# Side-chain variants of a minibinder against a response regulatory domain

The site on this response regulatory domain-containing protein poses a mixed chemical problem. Nonpolar side chains lie among serines, glutamates and an arginine on a helical surface, beside a loop that carries a proline, polar groups and another arginine. A partner must accommodate all of these within a small area, and the one examined here is a 64-residue minibinder that presents two helices.

Target sequence: MRNGPALILVVEDNEANQLLASSVLEREGFRVELAGNAQEALEKLSITAPDLILMDVQMPGLDGLTLTRRLKADQKTAAIPIVALTALAMLGDRERTLDAGCAGYIPKPINTRTFATEVRQFLSRV

Starting binder sequence: SEEEADERKFEAIIRSVRPQVYPHDFDGAGEGEEEEREREAEELIEEIRRRVRRAIYRAWLARQ

A model of the two together, with the target as the first chain:
């Protein structure tokens, strides 16, 4: 089991969103890895096991819920909590994230003052 | 040019993140608290600027 600050994998294809999320989390003591697509996410997961995955479910060209279902079906990664980043723009978006196996969601746009606290709360769920 | 495209990308990234960094989240905050929040926000935006500049430089190196 890893000692030290929690490792967060952020799956997000937008560079500005990647940099914002990683800067906020690292400022608050997290280690962050970034993946811009499903292939990069799977490659990073083959090397290390993060303590939590932040999954942007509204990326064009990347279906974050499909990746979530895949990771939850794989015994190697199924135990890693996945928290959806979503704008909640459509009726049923919360239900779809939970049905895919997400532990919950954090609405976009992120609040830079509360984001790290929200992530830490999901990490404390046993 | 690639340099001009990189600078436009840098500018676009900073423009897209600034509103999320500089919101006032508390009603009725005093002047001292507002100054501290502005300092915190400026520090975060400057960290993001450094990361963007570093990423652009690494991309330029990879193309050489």
């Amino acid at each position: 089991m890893r000692n030290g600050p929690a490792l967060i994998l952020v799956v997000e294809d937008n560079e500005a969103n990647q940099l914002l999320a990683s800067s906020v989390l690292e400022r608050e003591g997290f280690r962050v890895e970034l993946a811009g697509n499903a292939q990069e996410a799977l490659e990073k997961l083959s090397i290390t096991a993060p303590d939590l995955i932040l999954m942007d479910v509204q990326m064009p060209g990347l279906d974050g819920l499909t990746l979530t279902r895949r990771l939850k079906a794989d015994q190697k990664t199924a135990a890693i909590p996945i928290v959806a980043l979503t704008a909640l723009a459509m009726l049923g978006d919360r239900e779809r994230t939970l049905d895919a196996g997400c532990a919950g969601y954090i609405p976009k746009p992120i609040n830079t003052r509360t984001f790290a606290t929200e992530v830490r709360q999901f990490l404390s769920r046993v | 040019s690639e340099e001009e495209a990189d600078e436009r990308k840098f500018e676009a990234i900073i423009r897209s993140v600034r509103p999320q960094v500089y919101p006032h989240d508390f009603d009725g905050a005093g002047e001292g608290e507002e100054e501290e929040r502005e300092r915190e926000a400026e520090e975060l935006i400057e960290e993001i600027r450094r990361r963007v500049r570093r990423a652009i430089y690494r991309a330029w190196l990879a193309r050489q």

Every structure and binding change described is a computed prediction, not a measurement. Each candidate is made from, and compared with, the reference, meaning the best design up to that point. Target residues are always labelled as such, and all others belong to the binder.

1. Applied to the starting reference, I13K is predicted to disfavor binding. I13, in helix 1, lies against target E15, A16 and L19, whereas the lysine variant cannot be placed reliably on the target. A charged group probably suits this partly nonpolar patch poorly, despite the nearby glutamate. I13 is retained.

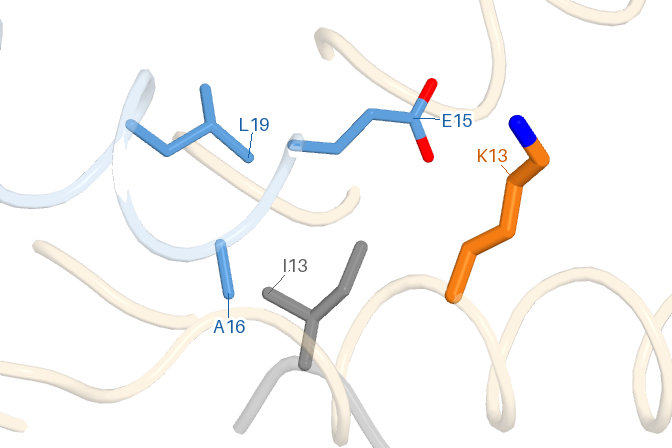
I13K laid onto the earlier design's pose, with the old side chain in gray, the new one in orange and target E15, A16 and L19 in blue. Throughout, dashed lines are the polar contacts of just the one model drawn; only those that persist from model to model count as bonds in the text.

2. Variant I13V is modelled as a compromised binder. Valine keeps the branched, nonpolar character of isoleucine but has one carbon fewer, and no dependable binding arrangement emerges. The reach of isoleucine toward target E15, A16 and L19 appears to matter along with its hydrophobicity. The reference is unchanged.

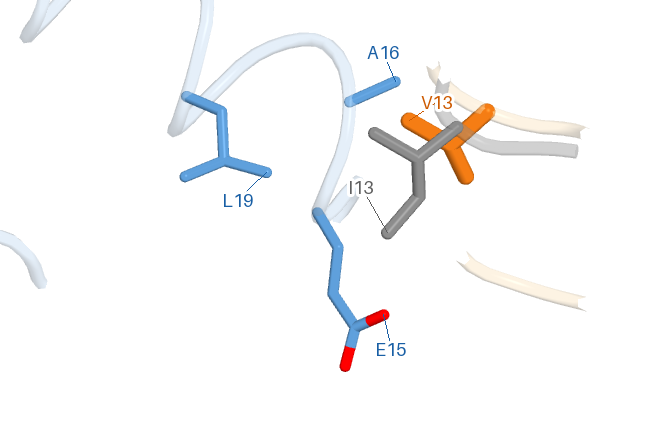
I13V beside target E15, A16 and L19.

3. The predicted effect of R51K on binding, judged against the reference, is an improvement. In helix 2, R51 hydrogen-bonds to target S22, rests on target S23 and forms a salt bridge with target E26. Lysine gives up the hydrogen bond, keeps the other two interactions and adds packing against target L19. That nonpolar contact may explain the gain, which comes even though E47 now sits near the like-charged target E26. R51K is carried forward.

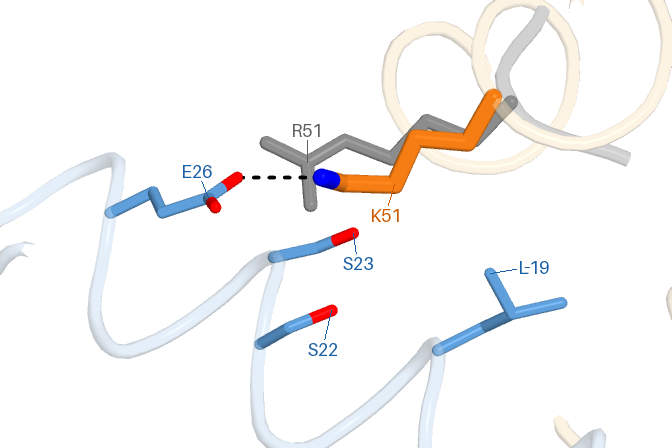
R51K with target L19, S22, S23 and E26.

4. Applied to the reference, I13W/Q20W is predicted to disfavor binding strongly. In helix 1, I13 meets target E15, A16 and L19, and Q20 lies against target L20 and P109. With two tryptophans, the binder's position becomes uncertain. The large rings may crowd the interface, although their separate effects are unknown. Neither is kept.

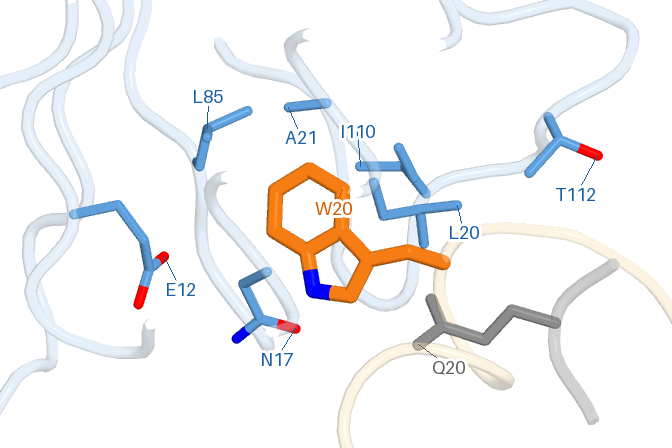
Q20W laid onto the earlier design's pose, among target residues including N17, L20, I110 and T112.

5. Variant V21P/R37A is modelled as a severely compromised binder. V21, in helix 1, only grazes target L20 and T112, while R37, in helix 2, lies against target R113 despite their shared charge. The variant yields no trustworthy complex. Proline may distort helix 1, and alanine would remove packing along with any repulsion, but the loss cannot be assigned to either. Both are discarded.

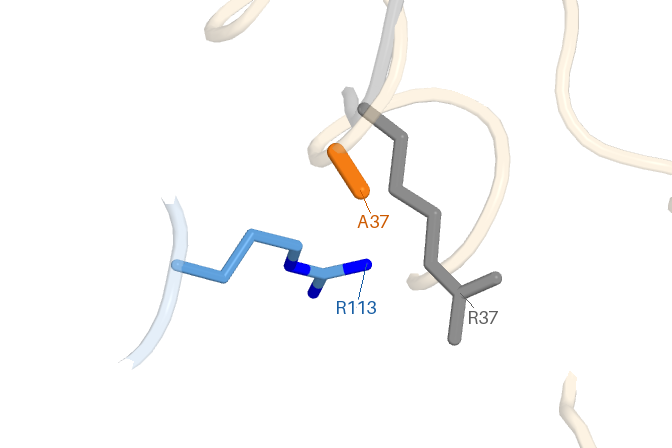
R37A laid onto the earlier design's pose, next to target R113.

6. The computed effect of I48T on binding is a large reduction. I48, in helix 2, sits against target L20, and the threonine variant has no well-defined placement. Threonine is shorter and brings a hydroxyl to a hydrocarbon contact, which probably costs both packing and favorable burial. I48 stays.

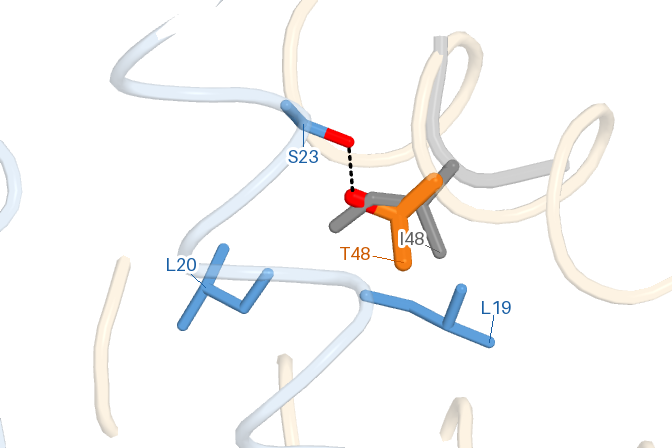
I48T facing target L19, L20 and S23.

7. Applied to the reference, V21M is predicted to be binding-neutral. Valine makes only marginal contact with target L20 and T112, whereas the longer methionine settles against target L20. Elsewhere, V17 gains contact with target L20 and K51 with target S22. The added contacts bring no evident advantage, and the reference keeps V21.

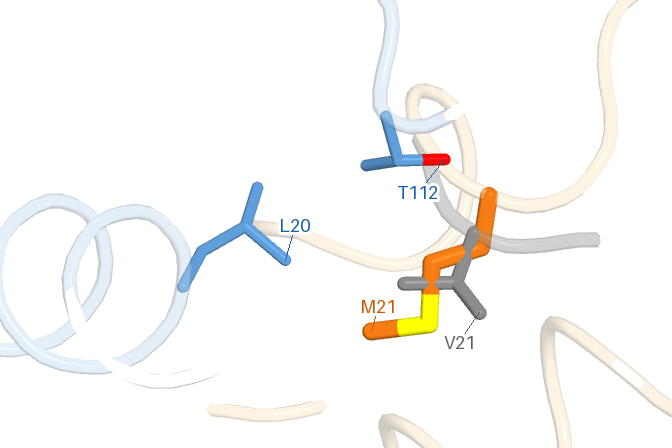
V21M near target L20 and T112.

8. Variant P23L/V52A is modelled as an improved binder. P23, in helix 1, has no consistent partner, but leucine there reaches target P109 in the loop. Position 52, in helix 2, only brushes target L19 as either valine or alanine. The new nonpolar contact is a plausible source of the gain, though neither mutation is tested alone. Both enter the reference.

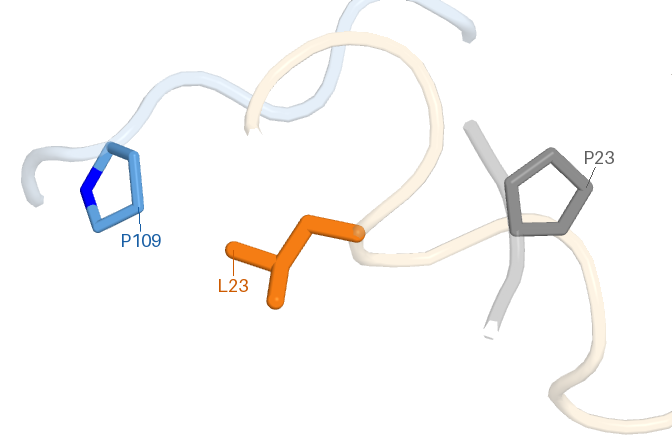
P23L beside target P109, with the old binder laid onto the new pose.

9. The predicted effect of I48V/A52L on binding, judged against the reference, is a reduction. I48 contacts target L20 and S23, while valine contacts target L19 and L20. Leucine at 52 packs against target L19, which alanine hardly reaches. L44 also gains target L20 and E47 gains target S23, but I13 loses target L19. The redistributed packing may fit less well overall, with the share of each mutation unresolved. Neither is adopted.

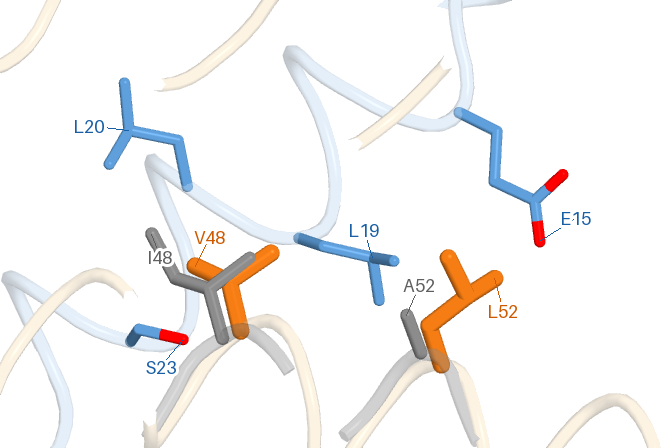
I48V/A52L with target E15, L19, L20 and S23.

10. Applied to the current reference, I48T is predicted to disfavor binding strongly. Isoleucine here spans target L20 and S23, and the threonine variant again lacks a reliable bound arrangement. The agreement with candidate 6 suggests a need for nonpolar bulk at 48 that P23L/V52A does not relieve. I48 is retained.

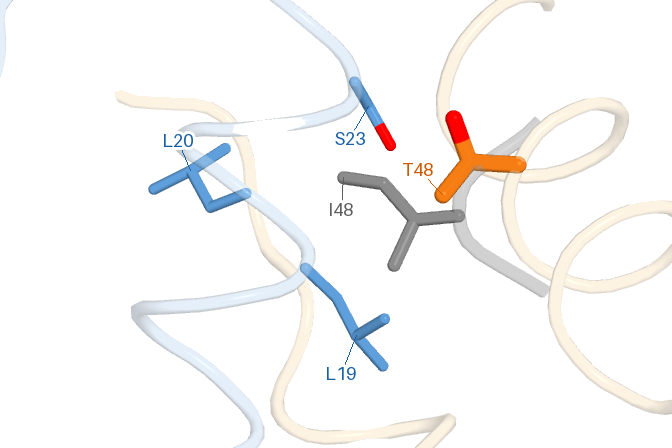
I48T laid onto the earlier design's pose, against target L19, L20 and S23.

11. Variant K51P is modelled as a severely compromised binder. K51 lies along target L19 and S23 and pairs with target E26, while the proline variant cannot be positioned with any certainty. Proline offers neither the reach nor the charge of lysine, and its lack of a backbone amide hydrogen probably disturbs helix 2 as well. K51 remains.

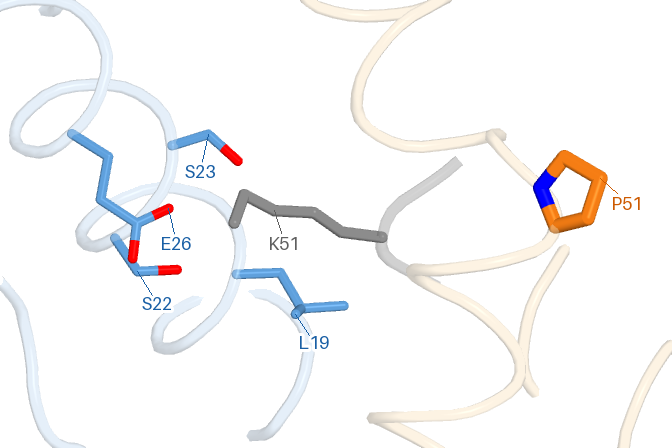
K51P laid onto the earlier design's pose, with target L19, S22, S23 and E26.

12. The computed effect of D27E on binding is an improvement. D27, in the binder's loop, makes no persistent contact with the target, whereas glutamate, one methylene longer, just reaches target N111. D25 also gains a backbone hydrogen bond to target R113. A closer approach to the target's loop may contribute, although these small changes are an incomplete explanation. D27E is carried forward.

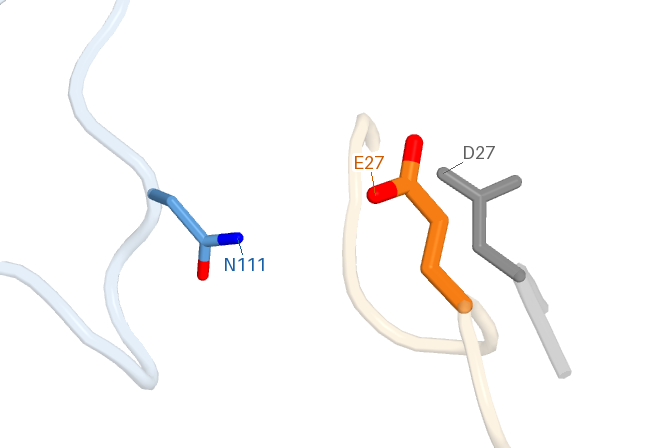
D27E near target N111.

13. Applied to the reference, I48T/A52D is predicted to disfavor binding strongly. I48 rests on target L20 and S23, and A52 lightly touches target L19, but the double mutant gives no credible complex. Aspartate beside a leucine could be unfavorable. However, I48T alone causes large predicted losses in earlier references, so this candidate says little about A52D. Both are rejected.

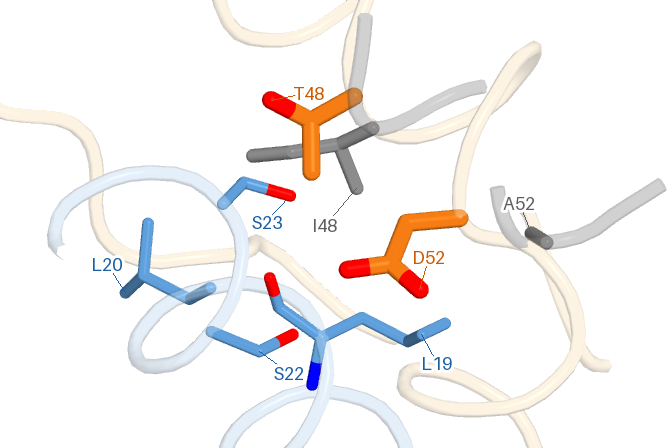
I48T/A52D laid onto the earlier design's pose, with target L19, L20, S22 and S23.

14. Variant D25A is modelled as an improved binder. D25, at the end of helix 1, forms a salt bridge and a backbone hydrogen bond with target R113. Alanine retains only a glancing contact, and R37 also loses a backbone hydrogen bond to the same target residue. The contacts do not explain the gain, though alanine generally suits a helix better than aspartate. D25A joins the reference.

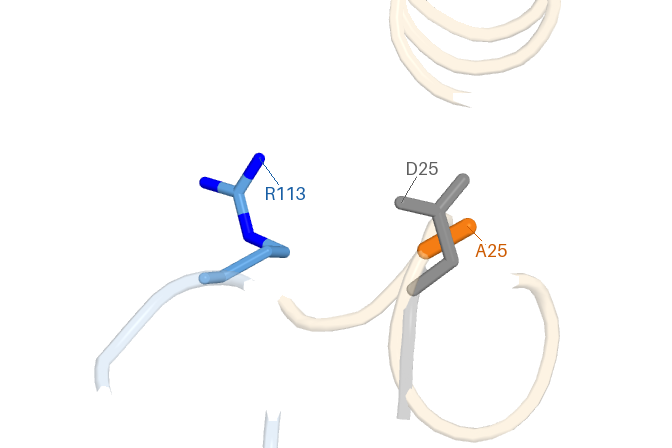
D25A next to target R113.

15. The predicted effect of E40R/E43R on binding, judged against the reference, is neutral. In helix 2, position 40 trades a salt bridge with target R113 for slight contact with target R27, and position 43 loses its own slight contact with target R27. R37 also stops packing against target R113. Tolerance of two charge reversals suggests that these glutamates add little. The reference is unchanged.

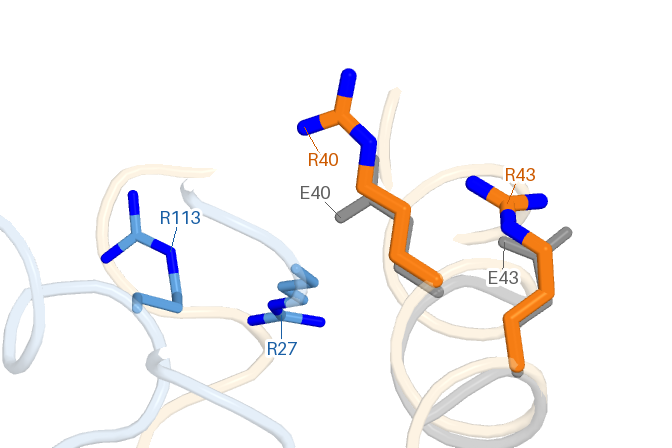
E40R/E43R with target R27 and R113.

16. Applied alone to the reference, E43R is predicted to be binding-neutral. Glutamate only skims target R27, and arginine finds no regular partner. Read with candidate 15, this implies that E40R is also roughly neutral and that the salt bridge from E40 to target R113 is dispensable. E43R is not kept.

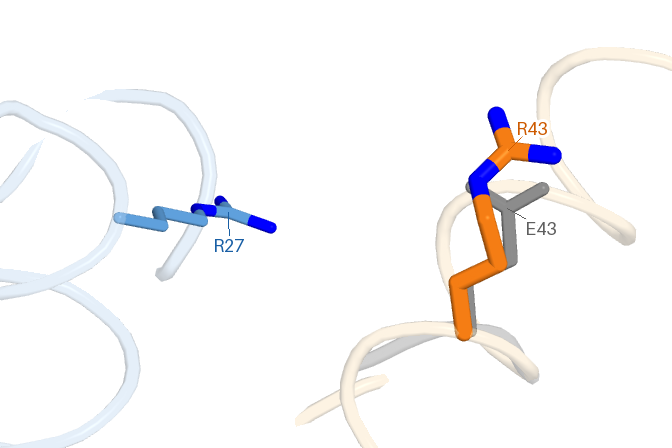
E43R near target R27.

17. Variant Q20H/L44H is modelled as a severely compromised binder. In the reference, Q20 hydrogen-bonds to target N17 and lies against target L20 and P109, while L44, in helix 2, nestles among target S23, V24, R27 and T112. The variant's binding geometry is unresolved. A rigid, polar imidazole may reproduce neither glutamine's hydrogen bond nor leucine's packing, but either mutation could dominate. Both are dropped.

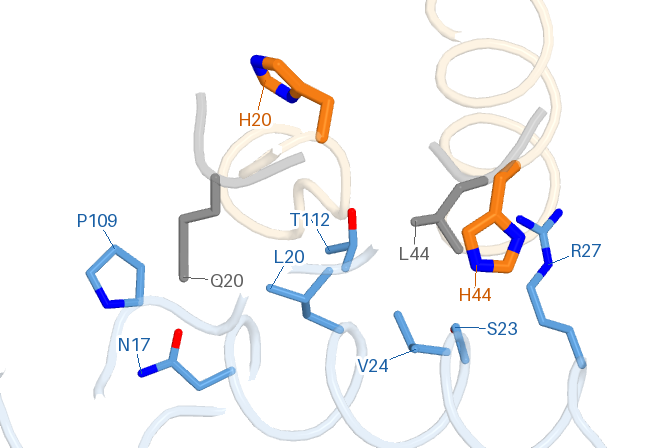
Q20H/L44H laid onto the earlier design's pose, with target N17, L20, S23, V24, R27, P109 and T112.

18. The computed effect of I14M/E40I on binding is an improvement. Position 14, in helix 1, has no sustained target contact before or after. Isoleucine at 40 gives up the salt bridge with target R113 and only grazes target R27, and R37 loses its packing against target R113. These contacts do not account for the gain, and neither mutation can be credited alone. Both are carried forward.

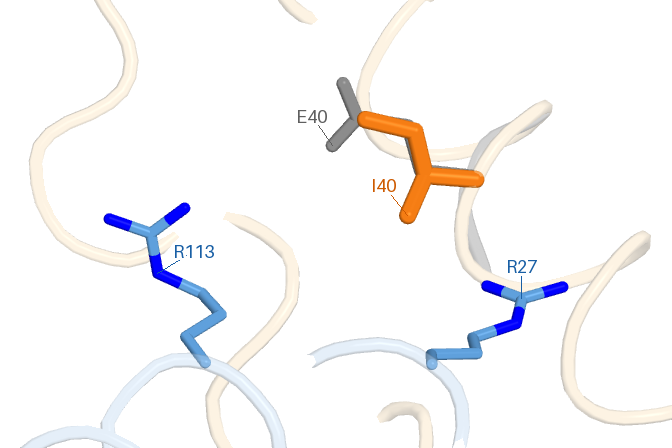
E40I with target R27 and R113.

19. Applied to the reference, L44Y/A55K is predicted to be binding-neutral. Tyrosine keeps leucine's contacts with target S23, V24, R27 and T112. Farther along helix 2, where A55 has no regular partner, lysine lies against target E15 and hydrogen-bonds to target Q18. E43 also gains a salt bridge with target R27, and I48 gains contact with target L19. Position 44 appears to have room for an aromatic ring in this pairing, but the extra contacts bring no net benefit. The reference stands.

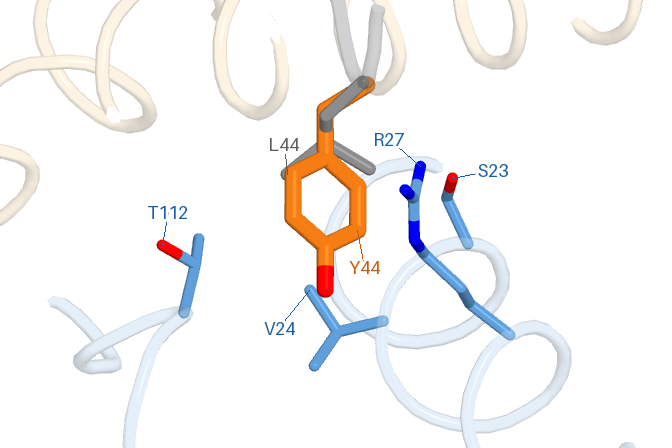
L44Y among target S23, V24, R27 and T112.

The best design overall is candidate 18, which carries I14M/P23L/D25A/D27E/E40I/R51K/V52A. It is predicted to bind far better than the starting design, and its interface is modelled with confidence.

Final binder sequence: SEEEADERKFEAIMRSVRPQVYLHAFEGAGEGEEEERERIAEELIEEIRRKARRAIYRAWLARQ

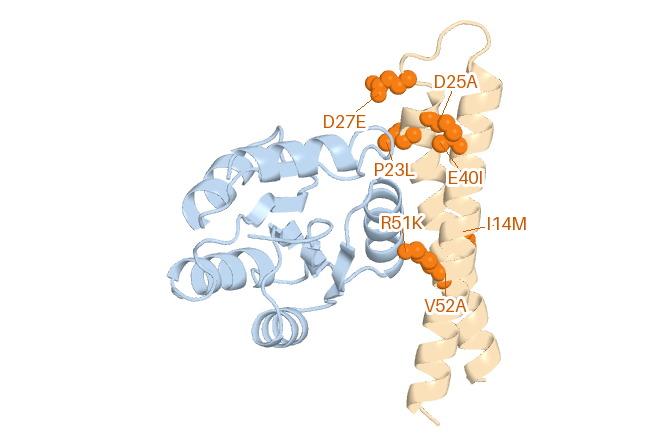
The whole final complex, with the target in pale blue, the binder in pale orange and the side chains that differ from the start as orange spheres.

The predictions favor a binder that covers the target's helical surface with closely fitted nonpolar side chains. Isoleucine is preferred at 13, against target E15 and A16, and at 48, against target L20 and S23. V17 adds contact with target A16. Position 44 spans target S23, V24, R27 and T112 and suits leucine, with tyrosine tolerated alongside A55K.

Around this core, the predictions favor lysine over arginine at 51, where it combines packing on target L19 and S23 with a salt bridge to target E26. Q20 links target N17, L20 and P109, and K9, which is never varied, pairs with target E15. At the target's loop, the favored design sets L23 against target P109, while H24 packs against target N111 and E27 hydrogen-bonds to it. Salt bridges to target R113 appear unnecessary, and additional contacts do not in themselves improve predicted binding.

The changes to avoid, on these predictions, are lysine or the shorter valine at 13, threonine at 48 and proline at 51. Tryptophans at 13 and 20, histidines at 20 and 44, V21P/R37A and I48V/A52L are also disfavored, although that evidence applies to each pair as a whole.